The target was a TlpA disulfide reductase family protein from Oxalobacteraceae, possibly just one domain of it. The site was a patch where exposed hydrophobic side chains from helices and strands lay beside the N-terminal tail and a short, polar turn. The binder was a 120-residue nanobody. All structures and outcomes here were predicted by computation, and none came from a binding experiment.

Target sequence: MTMTLPDSKGQPQKLSQWQGKFLVVNFWATWCAPCVQEMPELSALQNELAAKNIQLLGLGIDSPGNIAEFAEKYKITYPLFAAGMEGTELSRQLGNQAGGLPFTVLIAPDGSLVKSYLGRLKMDELRADITKLTM

Starting nanobody: QVQLQESGGGLVQPGGSLRLSCTASESISTMGTIGWYRQISGKERELVARIRIFFGDIDYSDSVKGRFTITRDNTKNTVYLQMNSLKRGDTAVYYCNARATINYRREDIWGQGTQVTVSS

This is the structural model for those sequences.
Amino acid sequence: MTMTLPDSKGQPQKLSQWQGKFLVVNFWATWCAPCVQEMPELSALQNELAAKNIQLLGLGIDSPGNIAEFAEKYKITYPLFAAGMEGTELSRQLGNQAGGLPFTVLIAPDGSLVKSYLGRLKMDELRADITKLTM
Amino acid sequence: QVQLQESGGGLVQPGGSLRLSCTASESISTMGTIGWYRQISGKERELVARIRIFFGDIDYSDSVKGRFTITRDNTKNTVYLQMNSLKRGDTAVYYCNARATINYRREDIWGQGTQVTVSS
Repeated sequence: MTMTLPDSKGQPQKLSQWQGKFLVVNFWATWCAPCVQEMPELSALQNELAAKNIQLLGLGIDSPGNIAEFAEKYKITYPLFAAGMEGTELSRQLGNQAGGLPFTVLIAPDGSLVKSYLGRLKMDELRADITKLTM
Repeated sequence: QVQLQESGGGLVQPGGSLRLSCTASESISTMGTIGWYRQISGKERELVARIRIFFGDIDYSDSVKGRFTITRDNTKNTVYLQMNSLKRGDTAVYYCNARATINYRREDIWGQGTQVTVSS
């Protein structure tokens, strides 16, 4: 069974649709201040990521409605999903045992975890790591 | 270095069942894929069943669909292959395989193999 999450419109989406790409997967919530602070920076980075065939995904520990309102208010340009308990469990399996937010992982095209980041991202560090992936 | 240890092979009659286990020395939750291949005597190693860990997708070869089931237990770093309705043609050495990205490079990791013999 593939992982399926509601998008911001509440429509179920299979995450396997992004199989074969490098992924930047960001776990966040609308009530998480450092998450909210970094997401516009991530949205601005999306064009640079897309040029390198890297897909940014936001897995929100929140309701689809809250995520939709947030995305409209803050003009978030990358796909967001309501991850709920499935997203919390996935985050823990990927090394986020305490469940802290924000939590970000780099996923290779074969699905393996390349790196994780707990807490607010340092965009220069993220860019440097992405450069290593695209060399 | 990640190591894989298989167990559960043996002799079984046609129509019987076996359960193979593969335990990894590190977490399987961060691997790209983990699963089973087999080598029938005189043939190349072939896919049996594979889990894409992050996405949750499972691939089965056509020859085992409906008879074999792959499952995982992340807390034990173990993947299982339940083999039901075994046929003589399932006789092979079964290998656990994991594919992971280590130091930004893809690596294939193989176990030592476990013999499954289906014979009356």

Residues are numbered sequentially along each chain, with no antibody numbering scheme. The starting design served as the first lead, and each candidate was made from the current lead and compared with it.

## Candidate 1: Phe54Met

With Phe54Met in the binder's CDR2, the modelled interface deteriorated. The phenylalanine had rested against the target's Leu90, Ile107 and Gly111. Methionine kept Leu90 and Ile107, left Gly111 and reached Val25 and Leu94. It still found hydrophobic partners, so the loss may have come from trading a rigid ring for a flexible chain.

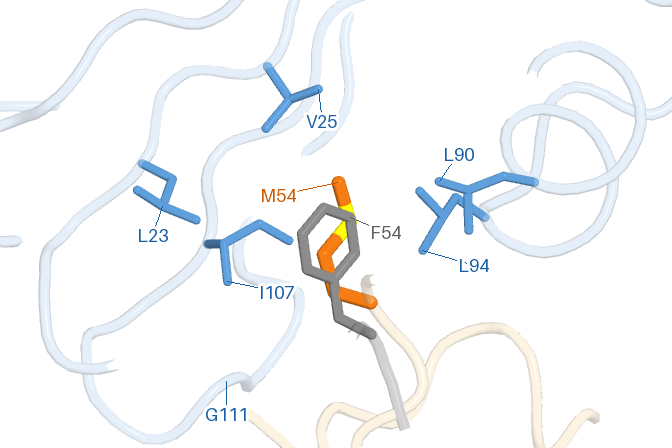
Phe54Met near the target's Val25, Leu90, Leu94 and Ile107, with the old side chain gray, the new one orange and target residues blue. Only one of the repeated predictions is pictured each time, with dashes for its possible hydrogen bonds; the discussion ignores those that don't recur across predictions.

## Candidate 2: Ser29Ile, Phe55Tyr and Tyr104Phe

Combining Ser29Ile, Phe55Tyr and Tyr104Phe left the modelled interface about the same, and the lead was kept. In CDR1, Ile29 met the target's Gln93 as serine had. In CDR2, Tyr55 preserved the backbone hydrogen bond to the target's Met3 and the packing against Leu15, Ser16, Gln19 and Leu23. In CDR3, Phe104 still lay against the target's Val114, Lys132 and Leu133. Both aromatic positions seemed to work with or without a hydroxyl, although opposing effects could have cancelled.

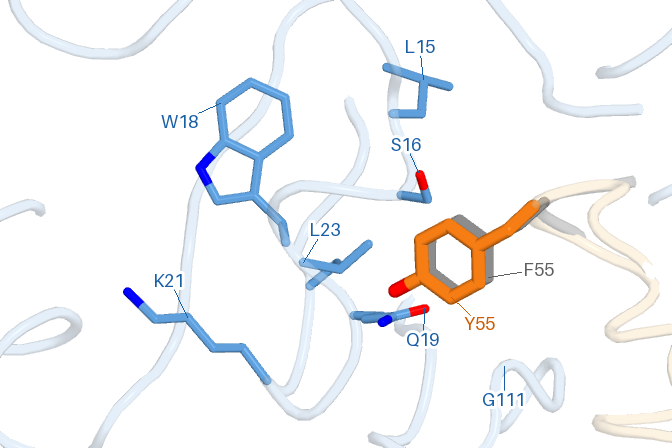
Phe55Tyr beside the target's Leu15, Ser16, Gln19 and Leu23.

## Candidate 3: Gly32Arg

Gly32Arg in CDR1 made the modelled interface deteriorate sharply. The glycine had only grazed the target's turn at Asp110, Gly111 and Ser112, and the arginine variant could not be placed reliably. A nearby aspartate might seem to invite a positive charge, but there was probably no room for so long a side chain.

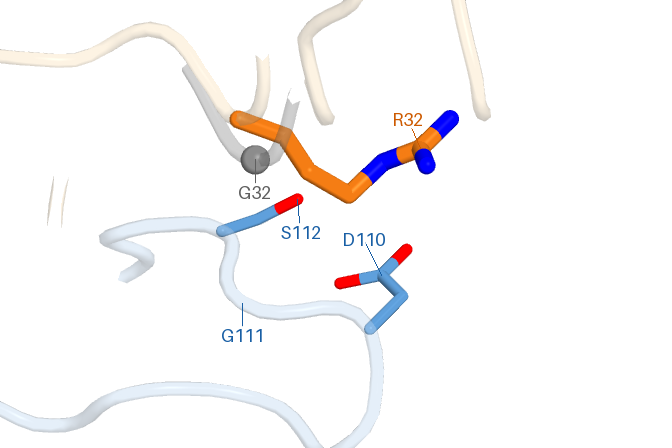
Gly32Arg by the target's Asp110, Gly111 and Ser112.

## Candidate 4: Phe55Leu

The modelled interface deteriorated greatly with Phe55Leu. The binder's ring had fitted among the target's Leu15, Ser16, Gln19 and Leu23, while its backbone bonded to Met3. With leucine, no dependable binding arrangement emerged, which suggested that hydrophobicity alone was not enough here.

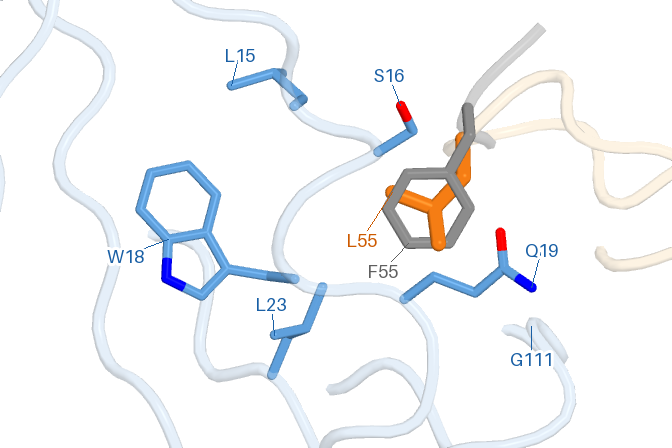
Phe55Leu with the target's Leu15, Ser16, Gln19 and Leu23.

## Candidate 5: Gly56Asn

After Gly56Asn in CDR2, the modelled interface was essentially unchanged, so the lead stayed. Glycine had brushed the target's Met1 and Thr2, and asparagine added only a light touch on Met3. Elsewhere, the binder's Phe54 gained the target's Val25, but its Thr101 lost a hydrogen bond to Ser112 and its Tyr104 left Val114. There appeared to be space for asparagine, with little for it to do.

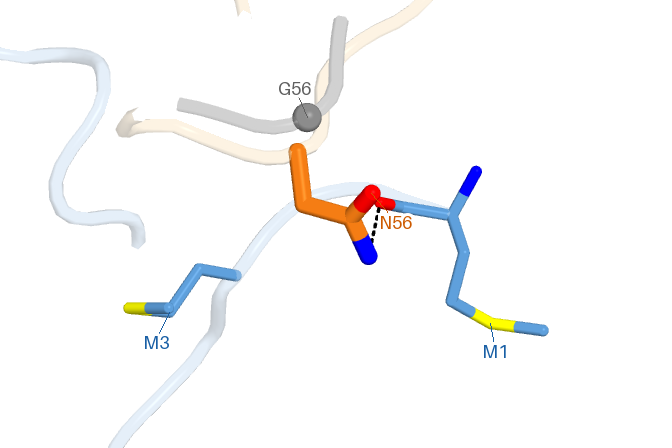
Gly56Asn next to the target's Met1 and Met3.

## Candidate 6: Phe55Ile

Phe55Ile caused a severe deterioration of the modelled interface. Nothing credible was predicted in place of the ring's contacts with the target's Leu15 and Leu23. Isoleucine branches close to the backbone and presumably could not reproduce the ring's reach or flat face.

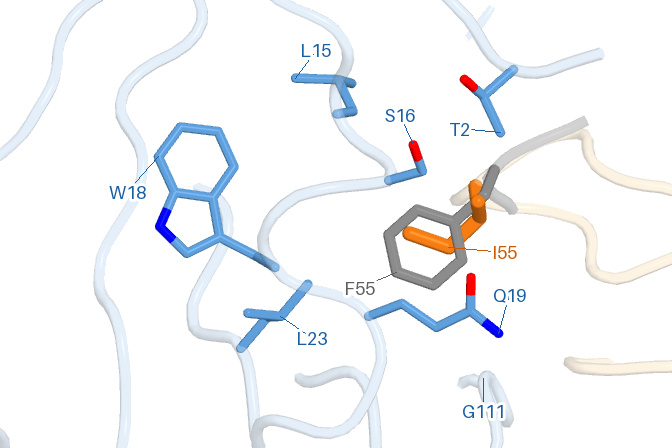
Phe55Ile among the target's Thr2, Leu15, Gln19 and Leu23.

## Candidate 7: Phe55Val

On mutation of the same residue to valine, Phe55Val, the modelled interface deteriorated steeply, and the binder's placement became uncertain. Valine is shorter than isoleucine and probably left much of the space between the target's Leu15, Gln19 and Leu23 empty.

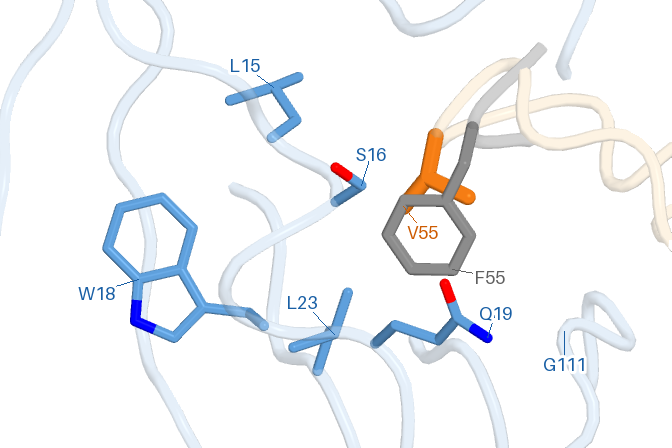
Phe55Val facing the target's Leu15, Gln19 and Leu23.

## Candidate 8: Phe55Met

For Phe55Met, the deterioration in the modelled interface was large, with no trustworthy complex to inspect. Methionine is long and flexible enough to mould itself to many cavities. Its failure to stand in against the target's Leu15 and Leu23 pointed to a need for aromatic shape as well as reach.

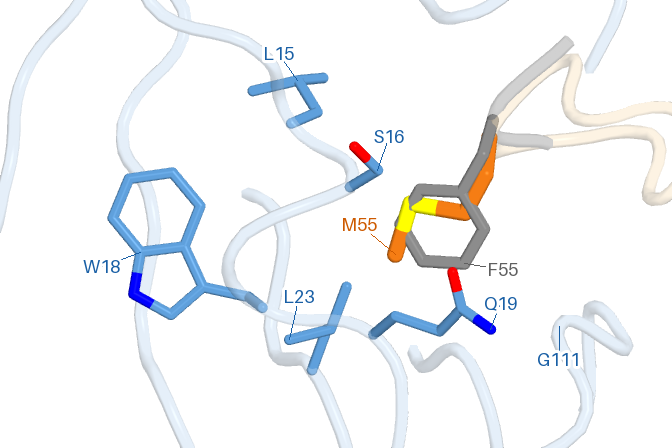
Phe55Met alongside the target's Leu15, Trp18, Gln19 and Leu23.

## Candidate 9: Phe55Asn

Phe55Asn led to a marked deterioration of the modelled interface and left the binding mode unresolved. An amide could in principle hydrogen-bond with the target's Ser16 or Gln19, but it would be a small, polar substitute for the ring against Leu15 and Leu23.

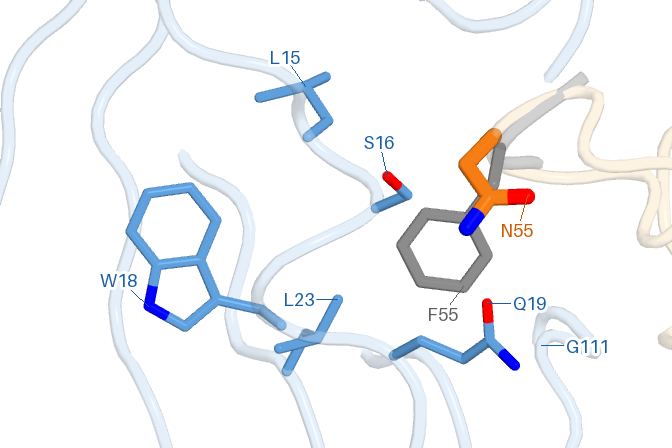
Phe55Asn near the target's Leu15, Ser16, Gln19 and Leu23.

## Candidate 10: Thr101Asn

The modelled interface deteriorated when CDR3 carried Thr101Asn. Threonine had hydrogen-bonded to the target's Ser112 and nestled against Ala108 and Val114, whereas asparagine lay against Leu113 and the whole binder shifted. The binder's Ile53 picked up the target's Gln93 and Leu94, and its Phe54 reached Leu23. However, its Thr30 lost both packing and a backbone hydrogen bond with Leu113, and its Tyr104 lost Val114. The longer amide probably did not fit where the compact hydroxyl side chain had.

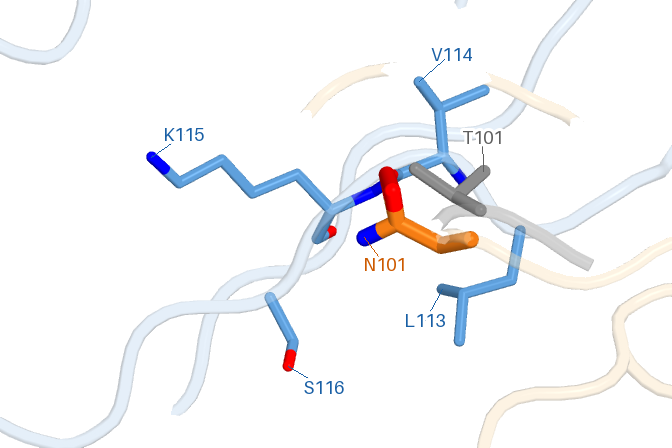
Thr101Asn by the target's Leu113 and Val114, with the old binder laid onto the new pose.

## Candidate 11: Phe55Ser

With Phe55Ser, the modelled interface deteriorated heavily, and the prediction gave no convincing placement. Serine could in principle keep the backbone bond to the target's Met3, but it offered almost nothing to set against Leu15 and Leu23.

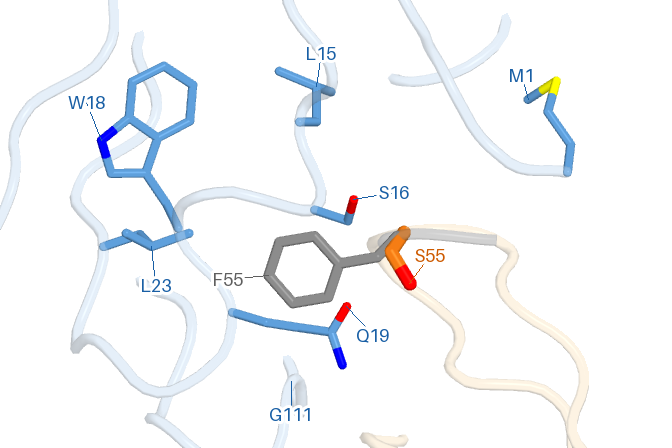
Phe55Ser with the target's Met1, Leu15, Gln19 and Leu23.

## Candidate 12: Phe54His, Phe55Thr and Tyr104Phe

Together, Phe54His, Phe55Thr and Tyr104Phe made the modelled interface deteriorate drastically, leaving no reliable contacts to read. Both CDR2 phenylalanines, which had covered target residues including Leu23, Leu90 and Ile107, had given way to more polar groups. The earlier results made Phe55Thr a likely contributor, but the three effects could not be separated.

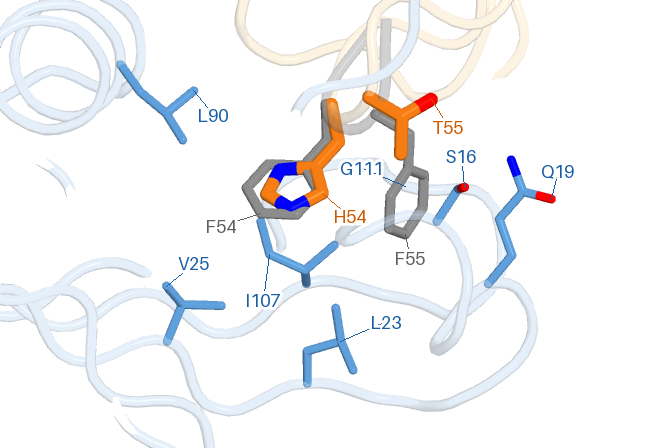
Phe54His and Phe55Thr near the target's Gln19, Leu23, Leu90 and Ile107, with the variant laid onto the earlier design's pose.

## Candidate 13: Ser29Arg

Ser29Arg in CDR1 improved the modelled interface, and this candidate became the current lead. Serine had sat against the target's Gln93, while arginine only skimmed Gln93, Gly95 and Gln97, so its own contacts hardly explained the gain. Elsewhere, the binder's Gly32 formed a backbone hydrogen bond to the target's Ser112, and its Phe54 gained Met3 and Val25. Its Thr101 lost a hydrogen bond to Ser112, and its Tyr104 lost Val114. The benefit may have come from a subtle reseating of the loops.

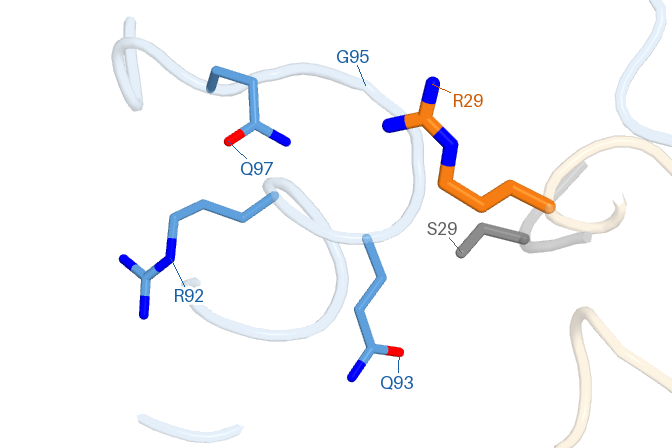
Ser29Arg beside the target's Gln93, Gly95 and Gln97.

## Candidate 14: Arg106Glu

The modelled interface improved with Arg106Glu in CDR3, which joined Arg29 in the current lead. The arginine had made only glancing contact with the target's Asp110, and glutamate put a negative charge close to that same acid. Like charges normally repel, so the contacts did not account for this result.

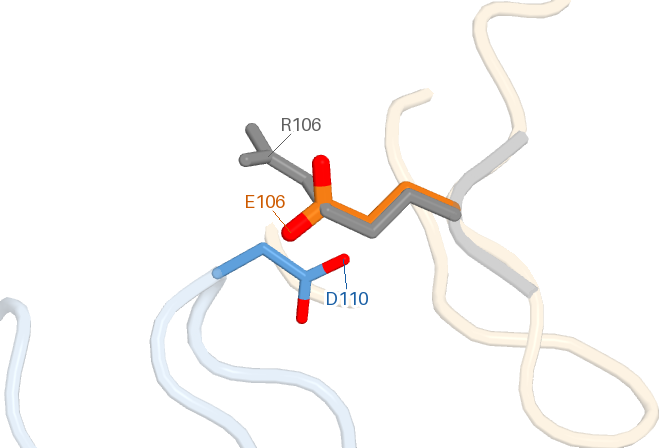
Arg106Glu next to the target's Asp110.

## Candidate 15: Gly56Pro

Gly56Pro brought a large deterioration in the modelled interface. Proline pressed against the target's Met3, where glycine had merely brushed Met1 and Thr2. The binder's Phe55 gained the target's Trp18 but lost Leu23 and its backbone hydrogen bond to Met3, while its Phe54 exchanged Met3 for Leu15 and Leu90. Since asparagine had been tolerated here, proline's constrained backbone probably distorted the loop that presented the two rings.

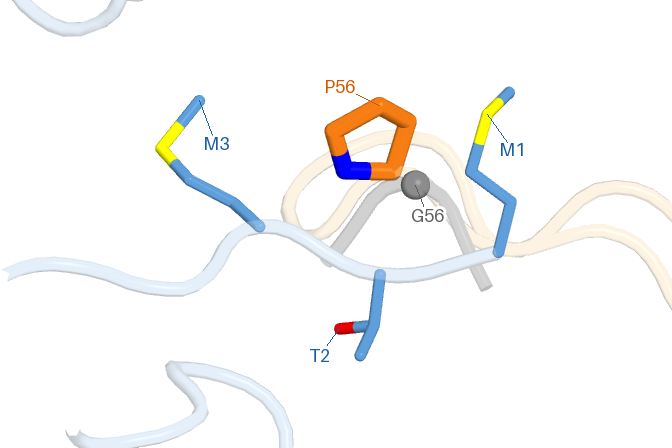
Gly56Pro against the target's Met1, Thr2 and Met3.

## Candidate 16: Thr101Ser

Under Thr101Ser, the modelled interface deteriorated substantially. In the current lead, threonine had hydrogen bonds with the target's Asp110 and Ser112 and leaned on Val114. Serine made only faint contact with Ser112, Leu113 and Val114. The binder's Arg99 gained a salt bridge to the target's Asp110, and its Asp57 swapped a salt bridge with Lys14 for a hydrogen bond to Thr2. Its Phe54 lost Met3, and its Tyr104 lost Lys132. In this setting, threonine's methyl group may have helped hold CDR3 against the turn.

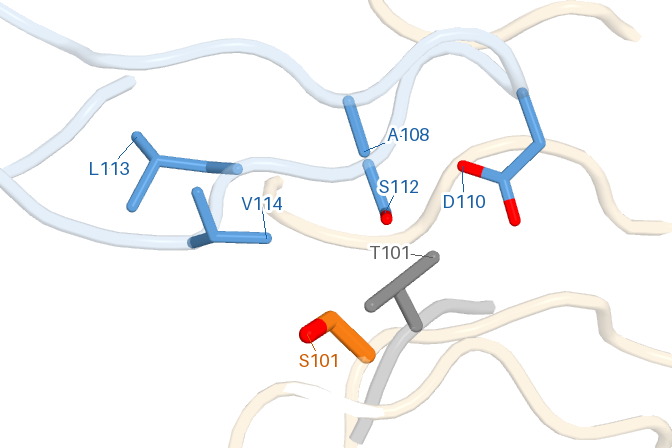
Thr101Ser near the target's Asp110, Ser112, Leu113 and Val114.

## Candidate 17: Phe54Asn

The modelled interface deteriorated sharply with Phe54Asn, and the complex could no longer be predicted with confidence. In the current lead, the ring had been surrounded by the target's Met3, Val25, Leu94 and Ile107. A small amide would find few hydrogen-bond partners there, which may explain why it fared worse than methionine had.

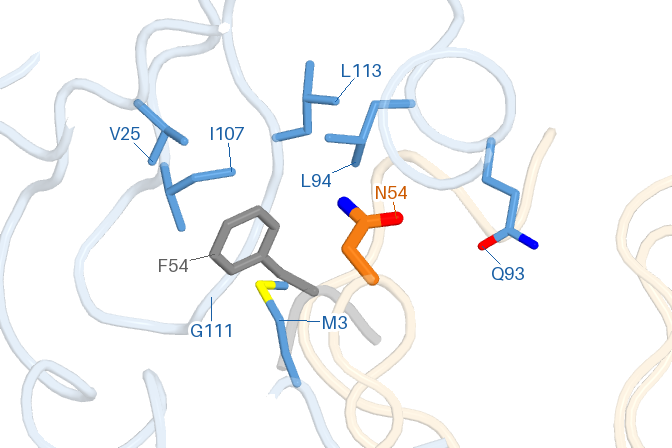
Phe54Asn among the target's Met3, Val25, Leu94 and Ile107, with the variant laid onto the earlier design's pose.

## Candidate 18: Arg52Trp, Thr101Ser and Tyr104Phe

With Arg52Trp, Thr101Ser and Tyr104Phe together, the modelled interface improved, and all three were carried forward. In CDR2, Arg52 had hydrogen-bonded to the target's Gln19, whereas tryptophan laid its broad ring against Gln19 and Asp110. The binder's Ser101 gave up threonine's bonds to Asp110 but hydrogen-bonded to Ser112 and kept Val114. Its Phe104 retained the target's Lys132 and Leu133 and added Val114 and Asp129.

Elsewhere, the binder's Arg29 settled against Gln93, its Gly32 lost the bond to Ser112, and its Phe54 traded Met3 and Val25 for Leu15 and Leu90. No single mutation could take the credit. Thr101Ser had been very damaging alone in the same lead, so its effect seemed to depend on its companions.

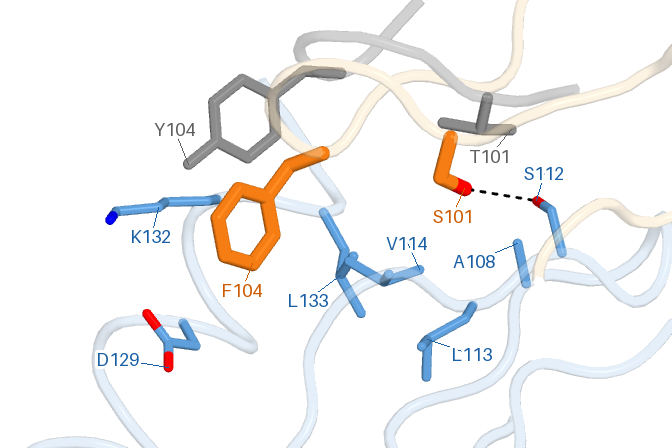
Thr101Ser and Tyr104Phe with the target's Ser112, Val114, Asp129, Lys132 and Leu133.

## The resulting design

Candidate 18 was the best overall, carrying Ser29Arg, Arg52Trp, Thr101Ser, Tyr104Phe and Arg106Glu. Its modelled interface was confidently predicted and far better than the starting one. The binder's Arg99 formed a salt bridge with the target's Asp110, and its Glu106 hydrogen-bonded to that residue's backbone and lay against Ala108 and Pro109. This offered a possible, unproven reason why the like charge was tolerated.

Final nanobody: QVQLQESGGGLVQPGGSLRLSCTASESIRTMGTIGWYRQISGKERELVARIWIFFGDIDYSDSVKGRFTITRDNTKNTVYLQMNSLKRGDTAVYYCNARASINFREEDIWGQGTQVTVSS

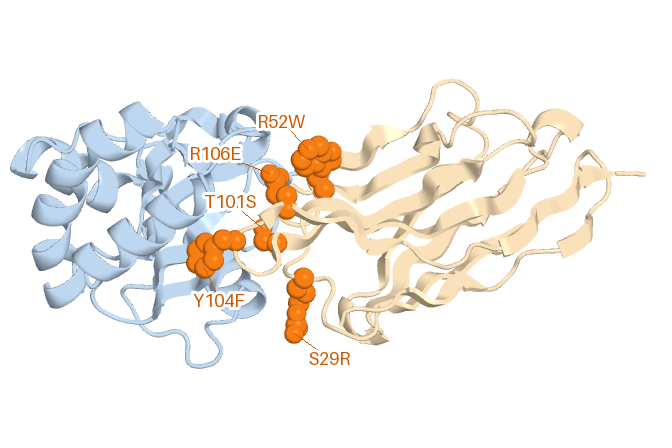
The final complex, with the target pale blue, the binder pale orange and the side chains that differ from the start shown as orange spheres.

## What this target wants from a binder

Above all, the predictions favored two adjacent aromatic residues in CDR2. Binder position 55 needed a ring against the target's Leu15, Ser16, Gln19 and Leu23, with its backbone bonded to Met3. Phenylalanine served, and tyrosine appeared acceptable in combination. Position 54 did best with phenylalanine on the hydrophobic patch around the target's Leu90 and Leu94.

In CDR3, the models favored a small hydroxyl side chain at 101 by the target's Ser112, with serine working only alongside Trp52 and Phe104. An aromatic ring at 104 lay against the target's Lys132 and Leu133 in every lead. Arginine at 29 and glutamate at 106 each helped, for less clear reasons, and the final design kept the backbone bond from its Thr30 to the target's Leu113.

The predictions argued against non-aromatic residues at binder positions 54 and 55, proline at 56, asparagine at 101, and a bulky arginine at 32, where glycine sat close to the target's turn.